The target is a bacterial spore germination immunoglobulin-like domain-containing protein from Sutcliffiella.

Target sequence: MFIYFLPYKISEMEVNDAALYSTTKIEVPAENNAFRDVSVEGAQGEYIVRGEARVFEAQFMYMVEDGHNILIDETPVMVAEGGPAWSPFEINISIDQEDLPKNGTLTLILFVRSAKDDSIINQYYVALEHFD

Starting minibinder: DFIELLRAAYAFIRSYRRARRRLRRRGNRRAVEILRAAFEEEMERAIERLARMADDADNPFYQRRLRRFLRTYRRVLDD

Co-folded model of the target and the binder:
């Protein structure tokens, strides 16, 4: 078992993920041809997010953050049909009460990684809950 | 299959992070070290299986998905 030599190959092909984790949360996607009809139900760490996705590999990614911490790291979602079709999705999000922010917004970020260079495209920001 | 094992690997990261946060809140650094070692050991076995499946299928989509996963795994370990 070994993982020590994989990072050097991966890093040569890596796109700028820092933008996703440090700055992309404040940018509004200019055009969003990948996600539509997104709705949120739930509260207090238990959320159901539904919508439709138009994604060419029948896969998109999501993460959850609160402006300070990443609570759920980048995770794939598979849909029934890839683009150009719109496919329904449902994401069930569970965050421990102890991990919920005391103040601010718990944000779900939906995004696509390019099949060509793995760059982050089509970001869509979803407010799960605002805490005062 | 490859996709099912990959999903399990992502779920394993989530479980590890939850356990690690709980231990860190209690200040139990030794338990965090033990948890990390066990996590790495099990994850290395899963990654080896994923790599073999991707190589055997000669499937660039599997290889790309594995590379993407490894970036997340590395980030979690360095956190």
């Amino acid at each position: 078992m070994f993982i020590y030599f994989l990072p050097y190959k991966i890093s040569e092909m890596e796109v700028n993920d820092a933008a996703l984790y440090s700055t992309t949360k404040i940018e509004v996607p200019a055009e969003n041809n990948a996600f539509r009809d997104v709705s949120v139900e739930g509260a207090q760490g238990e959320y159901i997010v539904r919508g439709e996705a138009r994604v060419f590999e029948a896969q998109f990614m999501y993460m959850v953050e609160d402006g300070h911490n990443i609570l759920i790291d980048e995770t794939p979602v598979m849909v029934a049909e890839g683009g150009p079709a719109w496919s329904p999705f449902e994401i069930n999000i569970s965050i421990d009460q102890e991990d919920l922010p005391k103040n601010g917004t718990l944000t779900l970020i939906l995004f696509v990684r390019s099949a060509k260079d793995d760059s982050i495209i089509n970001q869509y920001y979803v407010a799960l809950e605002h805490f005062d | 299959d490859f996709i099912e094992l990959l999903r399990a690997a992502y779920a394993f990261i989530r479980s590890y992070r939850r356990a690690r946060r709980r231990l860190r809140r209690r200040g139990n650094r030794r338990a965090v070290e033990i948890l990390r070692a066990a996590f790495e050991e099990e994850m290395e076995r899963a990654i080896e299986r994923l790599a073999r499946m991707a190589d055997d299928a000669d499937n660039p989509f599997y290889q790309r998905r594995l590379r993407r996963f490894l970036r997340t795994y590395r980030r979690v370990l360095d956190d």

Every structure and binding effect here is a model prediction, and experiments might show something different.

We begin with E44A, R45M and R75M. In the binder's second helix, E44 grazes the target's Y4 and R45 has no lasting contact. R75, in the third helix, forms a salt bridge with the target's D17 and rests against its Y21. Carrying these substitutions, the binder is predicted to be greatly impaired in binding relative to the starting design, which remains our baseline. The variant cannot be placed on the target with confidence. Losing the salt bridge is a plausible cause, though we cannot separate the three changes.

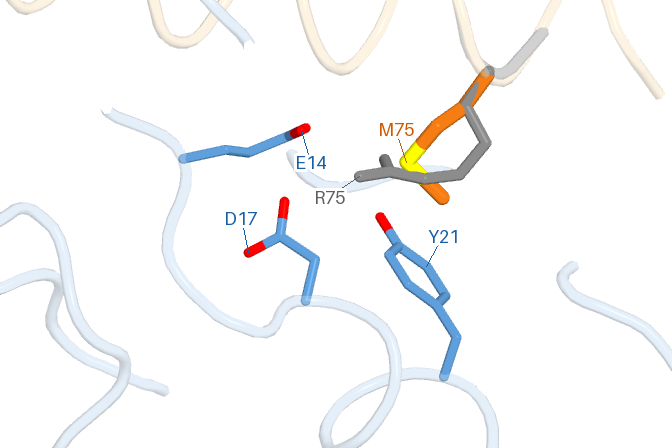
R75M near the target's E14, D17 and Y21, with the variant laid onto the baseline pose, the old side chain gray, the new one orange and target residues blue. Each close-up shows one of several predicted models, with close polar atoms joined by dashes; a bond that most other predictions lack is treated as absent in the text.

Next comes R67K, at a third-helix arginine that lies against the target's M13. With this substitution, the binder's predicted hold on the target loosens, so we keep arginine. No reliable pose emerges. Lysine preserves the charge, which suggests that arginine's reach or its broad, flat tip matters here.

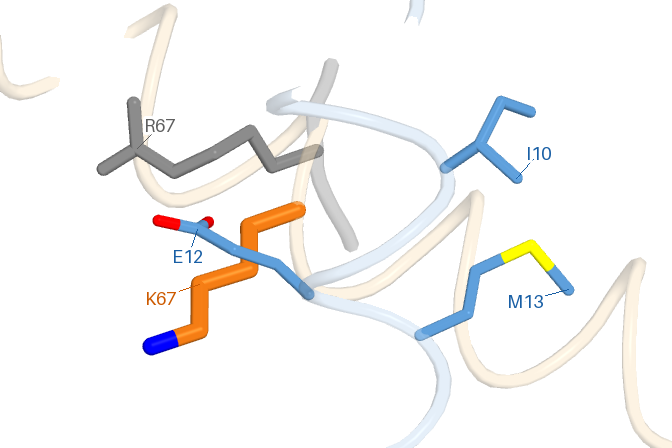
R67K beside the target's I10, E12 and M13.

Now take I34E, at a second-helix position with no steady contact with the target. Once it is introduced, the design is expected to become a much weaker binder, and the baseline stands. Its placement is uncertain, and the contacts do not explain the loss. Perhaps the isoleucine helps hold the binder's helices together, a job that a charged side chain does poorly.

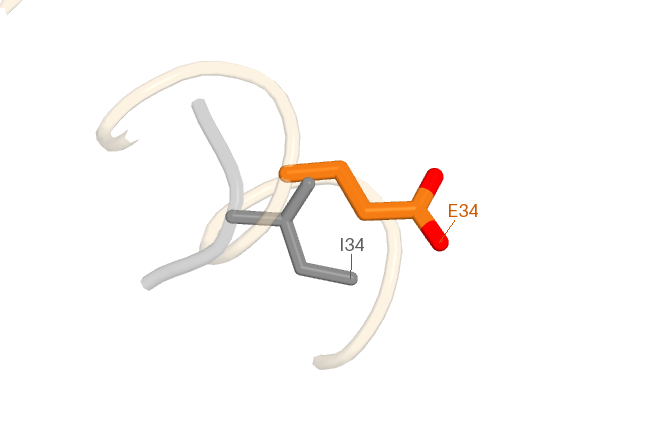
I34E, with no target residue close enough to be drawn.

This step combines R64G, L70F and R74K, all in the third helix. R64 forms a salt bridge with the target's E57 and packs against its A115, L70 touches the target's I10, and R74 has no regular partner. Predicted engagement of the target persists about unchanged, and we stay with the baseline. The binder adopts a different pose, in which none of the new residues keeps a contact. That rearrangement may compensate for what is lost, so we cannot call the old contacts dispensable in the original pose.

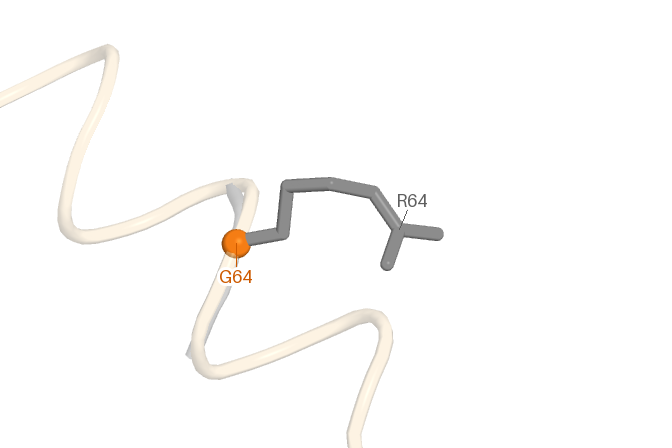
R64G, with the old binder laid onto the new pose and no target residue near enough to draw.

We turn to R21A, E44R and R67E. R21, in the first helix, makes a salt bridge with the target's D99, while E44 brushes the target's Y4 and R67 leans on its M13. Carrying this set, the binder is computed to bind far less well than the baseline, and we set it aside. There is no trustworthy pose to inspect. Alanine cannot pair with D99, and position 67 has already proved sensitive to a milder change, so either could contribute.

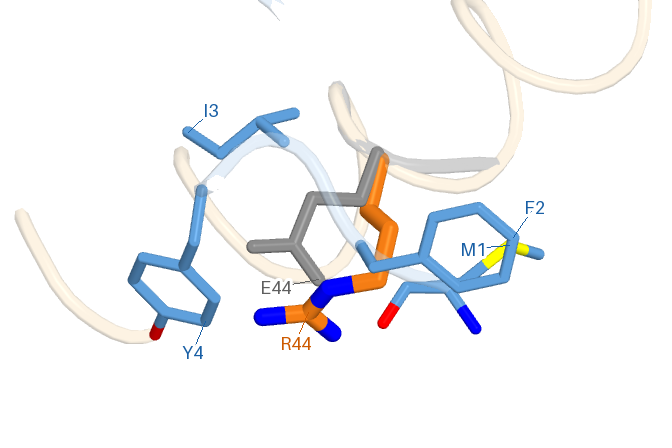
E44R near the target's M1, F2, I3 and Y4, with the variant laid onto the baseline pose.

Consider now R14I, R18K and T72V. In the first helix, R14 hydrogen-bonds to the target's Y62 and T75, and R18 forms a salt bridge with its D96. In the third, T72 only skims the target's D73 and E74. With these substitutions, the predicted hold tightens greatly, and this becomes the baseline.

The pose shifts. The binder's I14 packs against the target's I72, K18 hydrogen-bonds to the backbone of the target's S94, and V72 settles against the target's E74. The binder's R17 gives up its salt bridge with the target's D73, but both it and R21 gain hydrogen bonds to the backbone of the target's L71. A nonpolar contact and new backbone bonds may seat the first helix better, although no single substitution can take the credit.

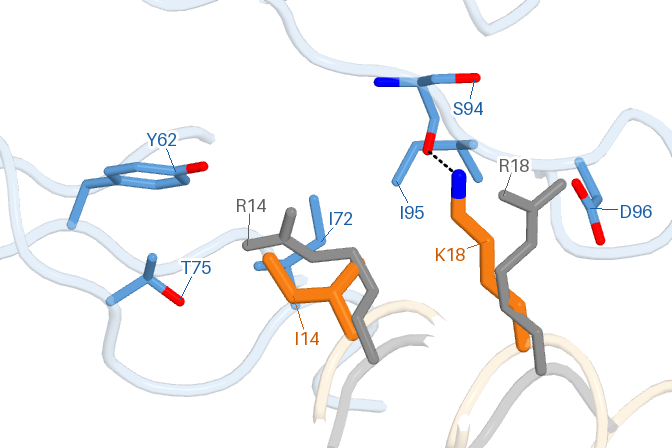
R14I and R18K among the target's Y62, I72, T75, S94, I95 and D96.

From there we try K18Y, replacing the lysine that bonds to the backbone of the target's S94. Once tyrosine is in place, the design becomes a far weaker binder in the prediction, and lysine stays. The variant finds no dependable pose. A rigid, uncharged ring probably cannot reproduce the bond made by a flexible, positive side chain on this acidic stretch of the target.

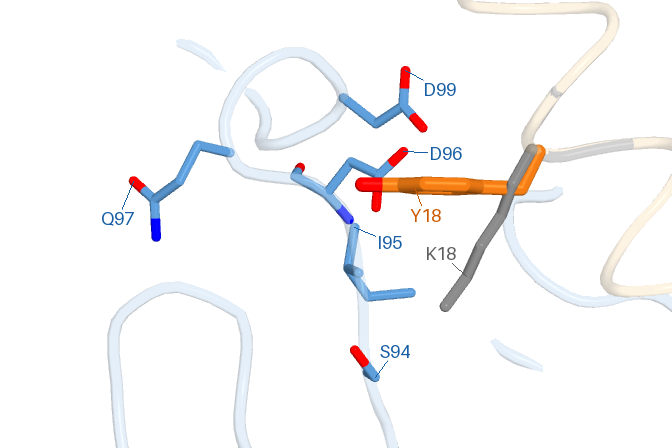
K18Y beside the target's S94, I95, D96, Q97 and D99, with the variant laid onto the baseline pose.

The next substitutions are Y10M, R25H and R64H. In the first helix, Y10 lies on the target's T75 and P76, while R25 bonds to the backbone of its E98 and pairs with its D99. R64 pairs with the target's E57. Modelled engagement wanes sharply, leaving the baseline as it is. With no clear pose, we can only infer why: histidine is shorter than arginine and mostly neutral, and methionine lacks tyrosine's flat packing face.

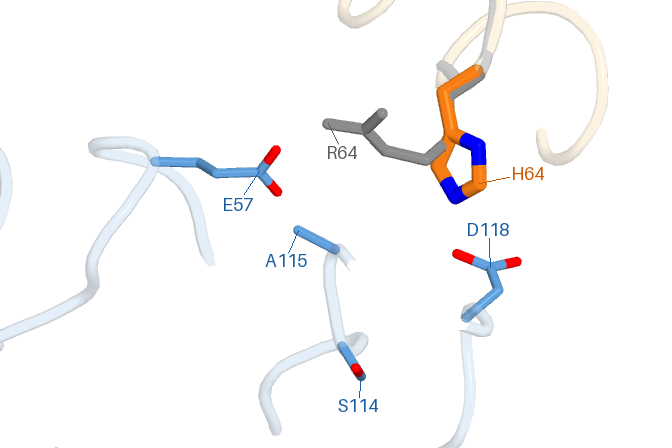
R64H near the target's E57, S114, A115 and D118, with the variant laid onto the baseline pose.

Here we have R7L, N59S and F69L. R7, in the first helix, packs against the target's M78. Neither N59, in a loop, nor F69, in the third helix, has a steady contact with the target. Carrying the three, the binder is predicted to be severely impaired, and we do not take them forward. Its position is unresolved, and the contacts offer little explanation. N59 might help start the third helix and F69 might support the core, so the damage could lie within the binder.

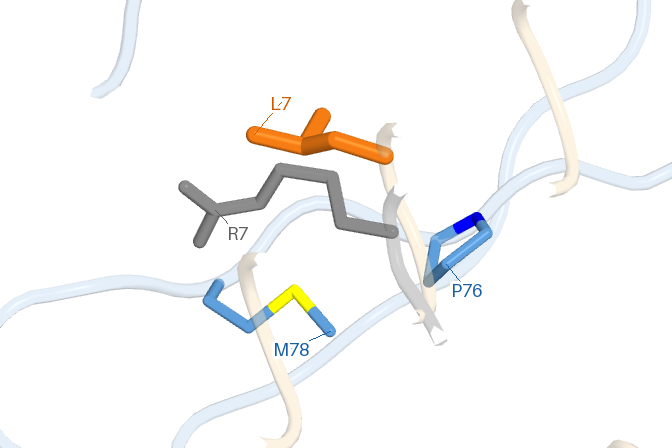
R7L by the target's P76 and M78, with the variant laid onto the baseline pose.

We return to the lysine bonded to the target's S94 backbone, this time with K18H. With histidine, the computed hold loosens greatly, and we again keep lysine. No convincing pose appears. Arginine and lysine both give a defined complex, while histidine and tyrosine do not, which suggests that this position needs a long, flexible, positive side chain.

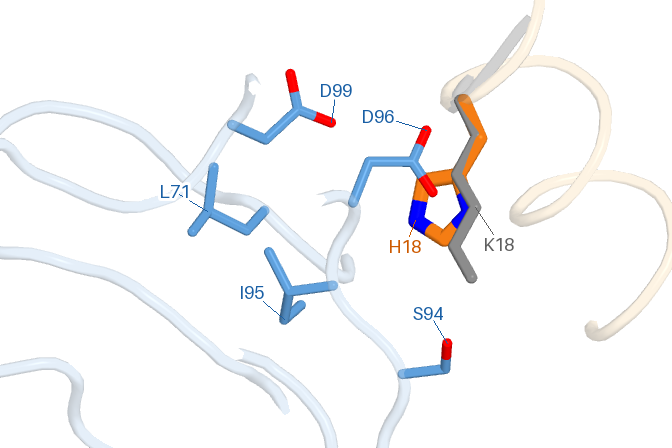
K18H near the target's L71, S94, I95, D96 and D99, with the variant laid onto the baseline pose.

Now for R25V, R64K and R68W. R25 meets the target's E98 and D99, and R64 its E57 and A115. R68, in the third helix, packs against the target's M61 and R113 and forms a salt bridge with its D118, despite the like charge on R113. Once these go in, the design is expected to be a much weaker binder, so the baseline holds. We get no reliable placement. Valine and tryptophan cannot form salt bridges, a likely cost, and we cannot tell whether lysine alone would serve at 64.

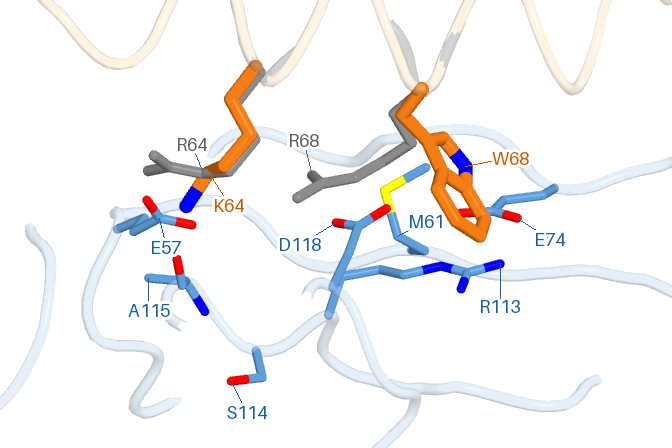
R68W and R64K among the target's E57, M61, R113, A115 and D118, with the variant laid onto the baseline pose.

This step makes R17Q, R22G and R25Q, all in the first helix. R17 bonds to the backbone of the target's I70 and L71, while R22 and R25 form salt bridges with its D96 and D99 respectively. Predicted engagement falls steeply, and we keep the arginines. The variant has no well-defined pose. It probably suffers from losing so much positive charge opposite an acidic patch, and glycine may also destabilize the helix.

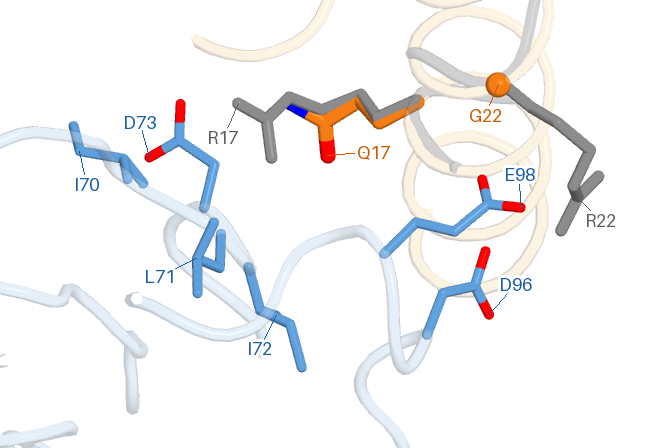
R17Q and R22G near the target's I70, L71, D73, D96 and E98, with the variant laid onto the baseline pose.

Then come R22Y, R65L and R68D. R22 pairs with the target's D96, and R68 with its D118. R65, in the third helix, hydrogen-bonds to the target's Q59 and to the backbone of its E57. Carrying these substitutions, the binder is modelled as far poorer in binding, and the baseline is retained. Again the pose is in doubt. Leucine's side chain cannot hydrogen-bond, and aspartate may be repelled by D118, though neither is tested alone.

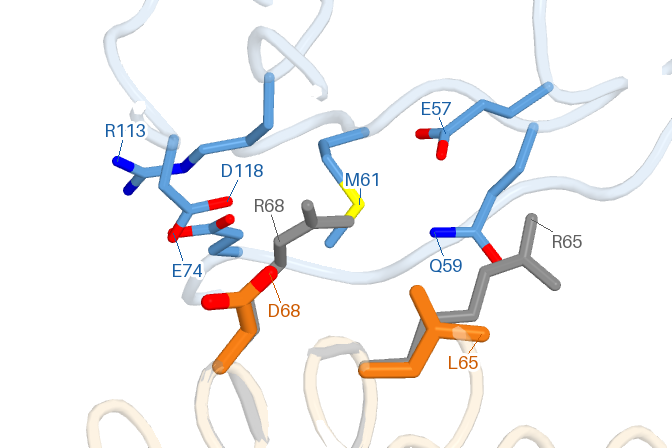
R68D and R65L among the target's E57, Q59, M61, R113 and D118, with the variant laid onto the baseline pose.

Let us look at F61R, near the start of the third helix, where phenylalanine rests against the target's E57. With arginine, the predicted hold tightens, and we adopt this as the baseline. R61 still packs against E57 and now forms a salt bridge with it too. Because the substitution comes alone, we can credit it, and the likely reason is that a charge now complements the glutamate.

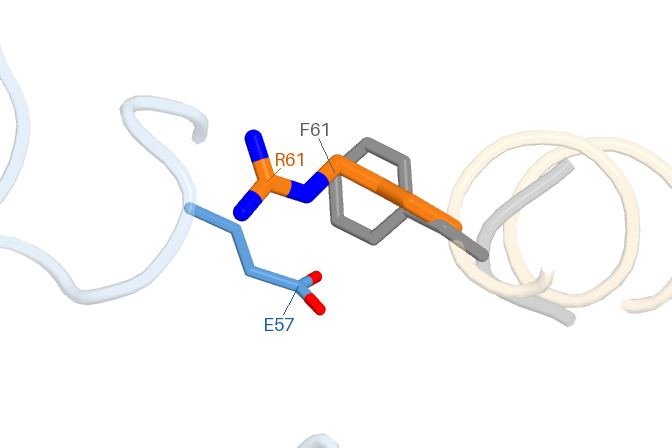
F61R beside the target's E57.

Next are R7L, R29E and P60E. R7 lies against the target's M78, while R29 in the second helix and P60 in the third make no lasting contact. Once these are introduced, the design is predicted to become a tighter binder, and all three join the baseline. L7 packs against the target's P76 as well as M78, a nonpolar surface that should suit leucine. The glutamates stay clear of the target but could help the fold, so the credit is uncertain. The earlier loss involving R7L now looks more likely to reflect N59S or F69L, although the baseline has changed since.

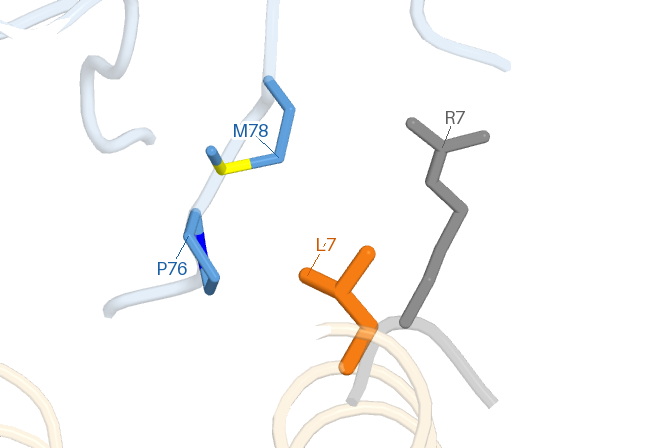
R7L against the target's P76 and M78.

We move to Y10Q, R21N and R61I. Y10 covers the target's T75 and P76, R21 bonds to its L71 backbone and pairs with its D99, and R61 pairs with its E57. Computed engagement drops heavily, and the baseline is unchanged. The variant cannot be positioned reliably. Isoleucine removes the charge that helped at 61, and losing the aromatic packing and R21's reach probably adds to the cost.

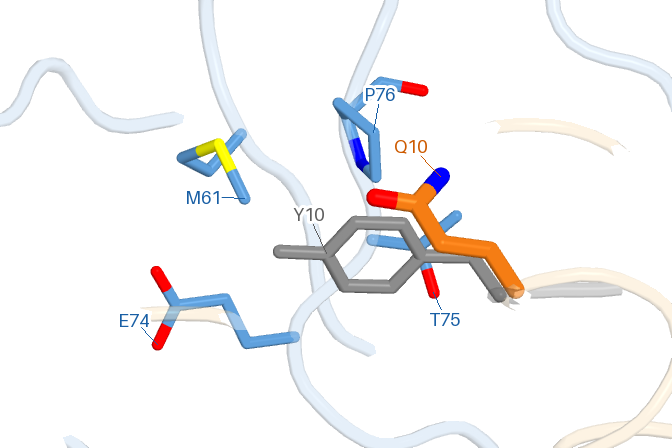
Y10Q near the target's M61, E74, T75 and P76, with the variant laid onto the baseline pose.

The best design overall carries R7L, R14I, R18K, R29E, P60E, F61R and T72V. It is predicted to bind far better than the starting design, and its interface is modelled with confidence.

Final sequence: DFIELLLAAYAFIISYRKARRRLRRRGNERAVEILRAAFEEEMERAIERLARMADDADNERYQRRLRRFLRVYRRVLDD

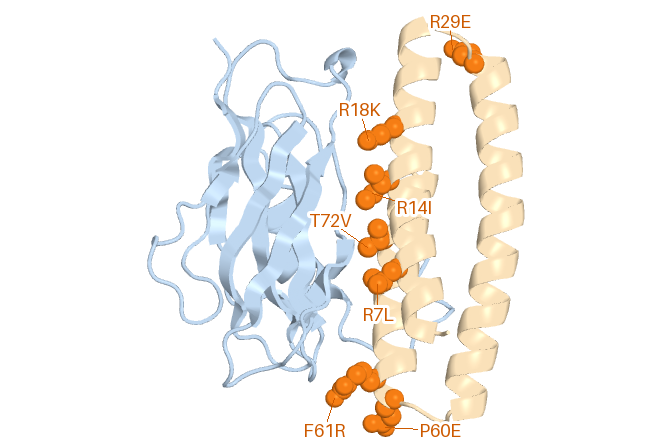
The whole final complex, with the target pale blue, the binder pale orange and the side chains that differ from the start as orange spheres.

So what does this target want? The predictions favor a binder that meets it with the first and third helices, matching nonpolar patches with nonpolar side chains and acidic ones with long, positive side chains. In the first helix, I3, L7, Y10 and I14 cover the target's M78, P76, T75 and I72. Further along, R17, K18 and R21 donate hydrogen bonds to the target's backbone at I70, L71 and S94, while R21 and R25 pair with its D99.

In the third helix, the predictions favor arginines: 61, 64 and 65 around the target's E57 and Q59, 68 and 71 at its D118, and 75 at its Y21, D73 and E74. The binder's L70 and V72 add packing against the target's F5 and its D73 and E74, respectively.

They disfavor rings at binder position 18, a charge at 34 and lysine at 67, even though R67 has no steady contact in the final complex. They also weigh against stripping the arginines that face acidic residues, or replacing Y10, though that evidence comes from combined substitutions. Where the target offers a nonpolar surface, as it does opposite positions 7 and 14, the best predicted design trades arginine for an aliphatic side chain.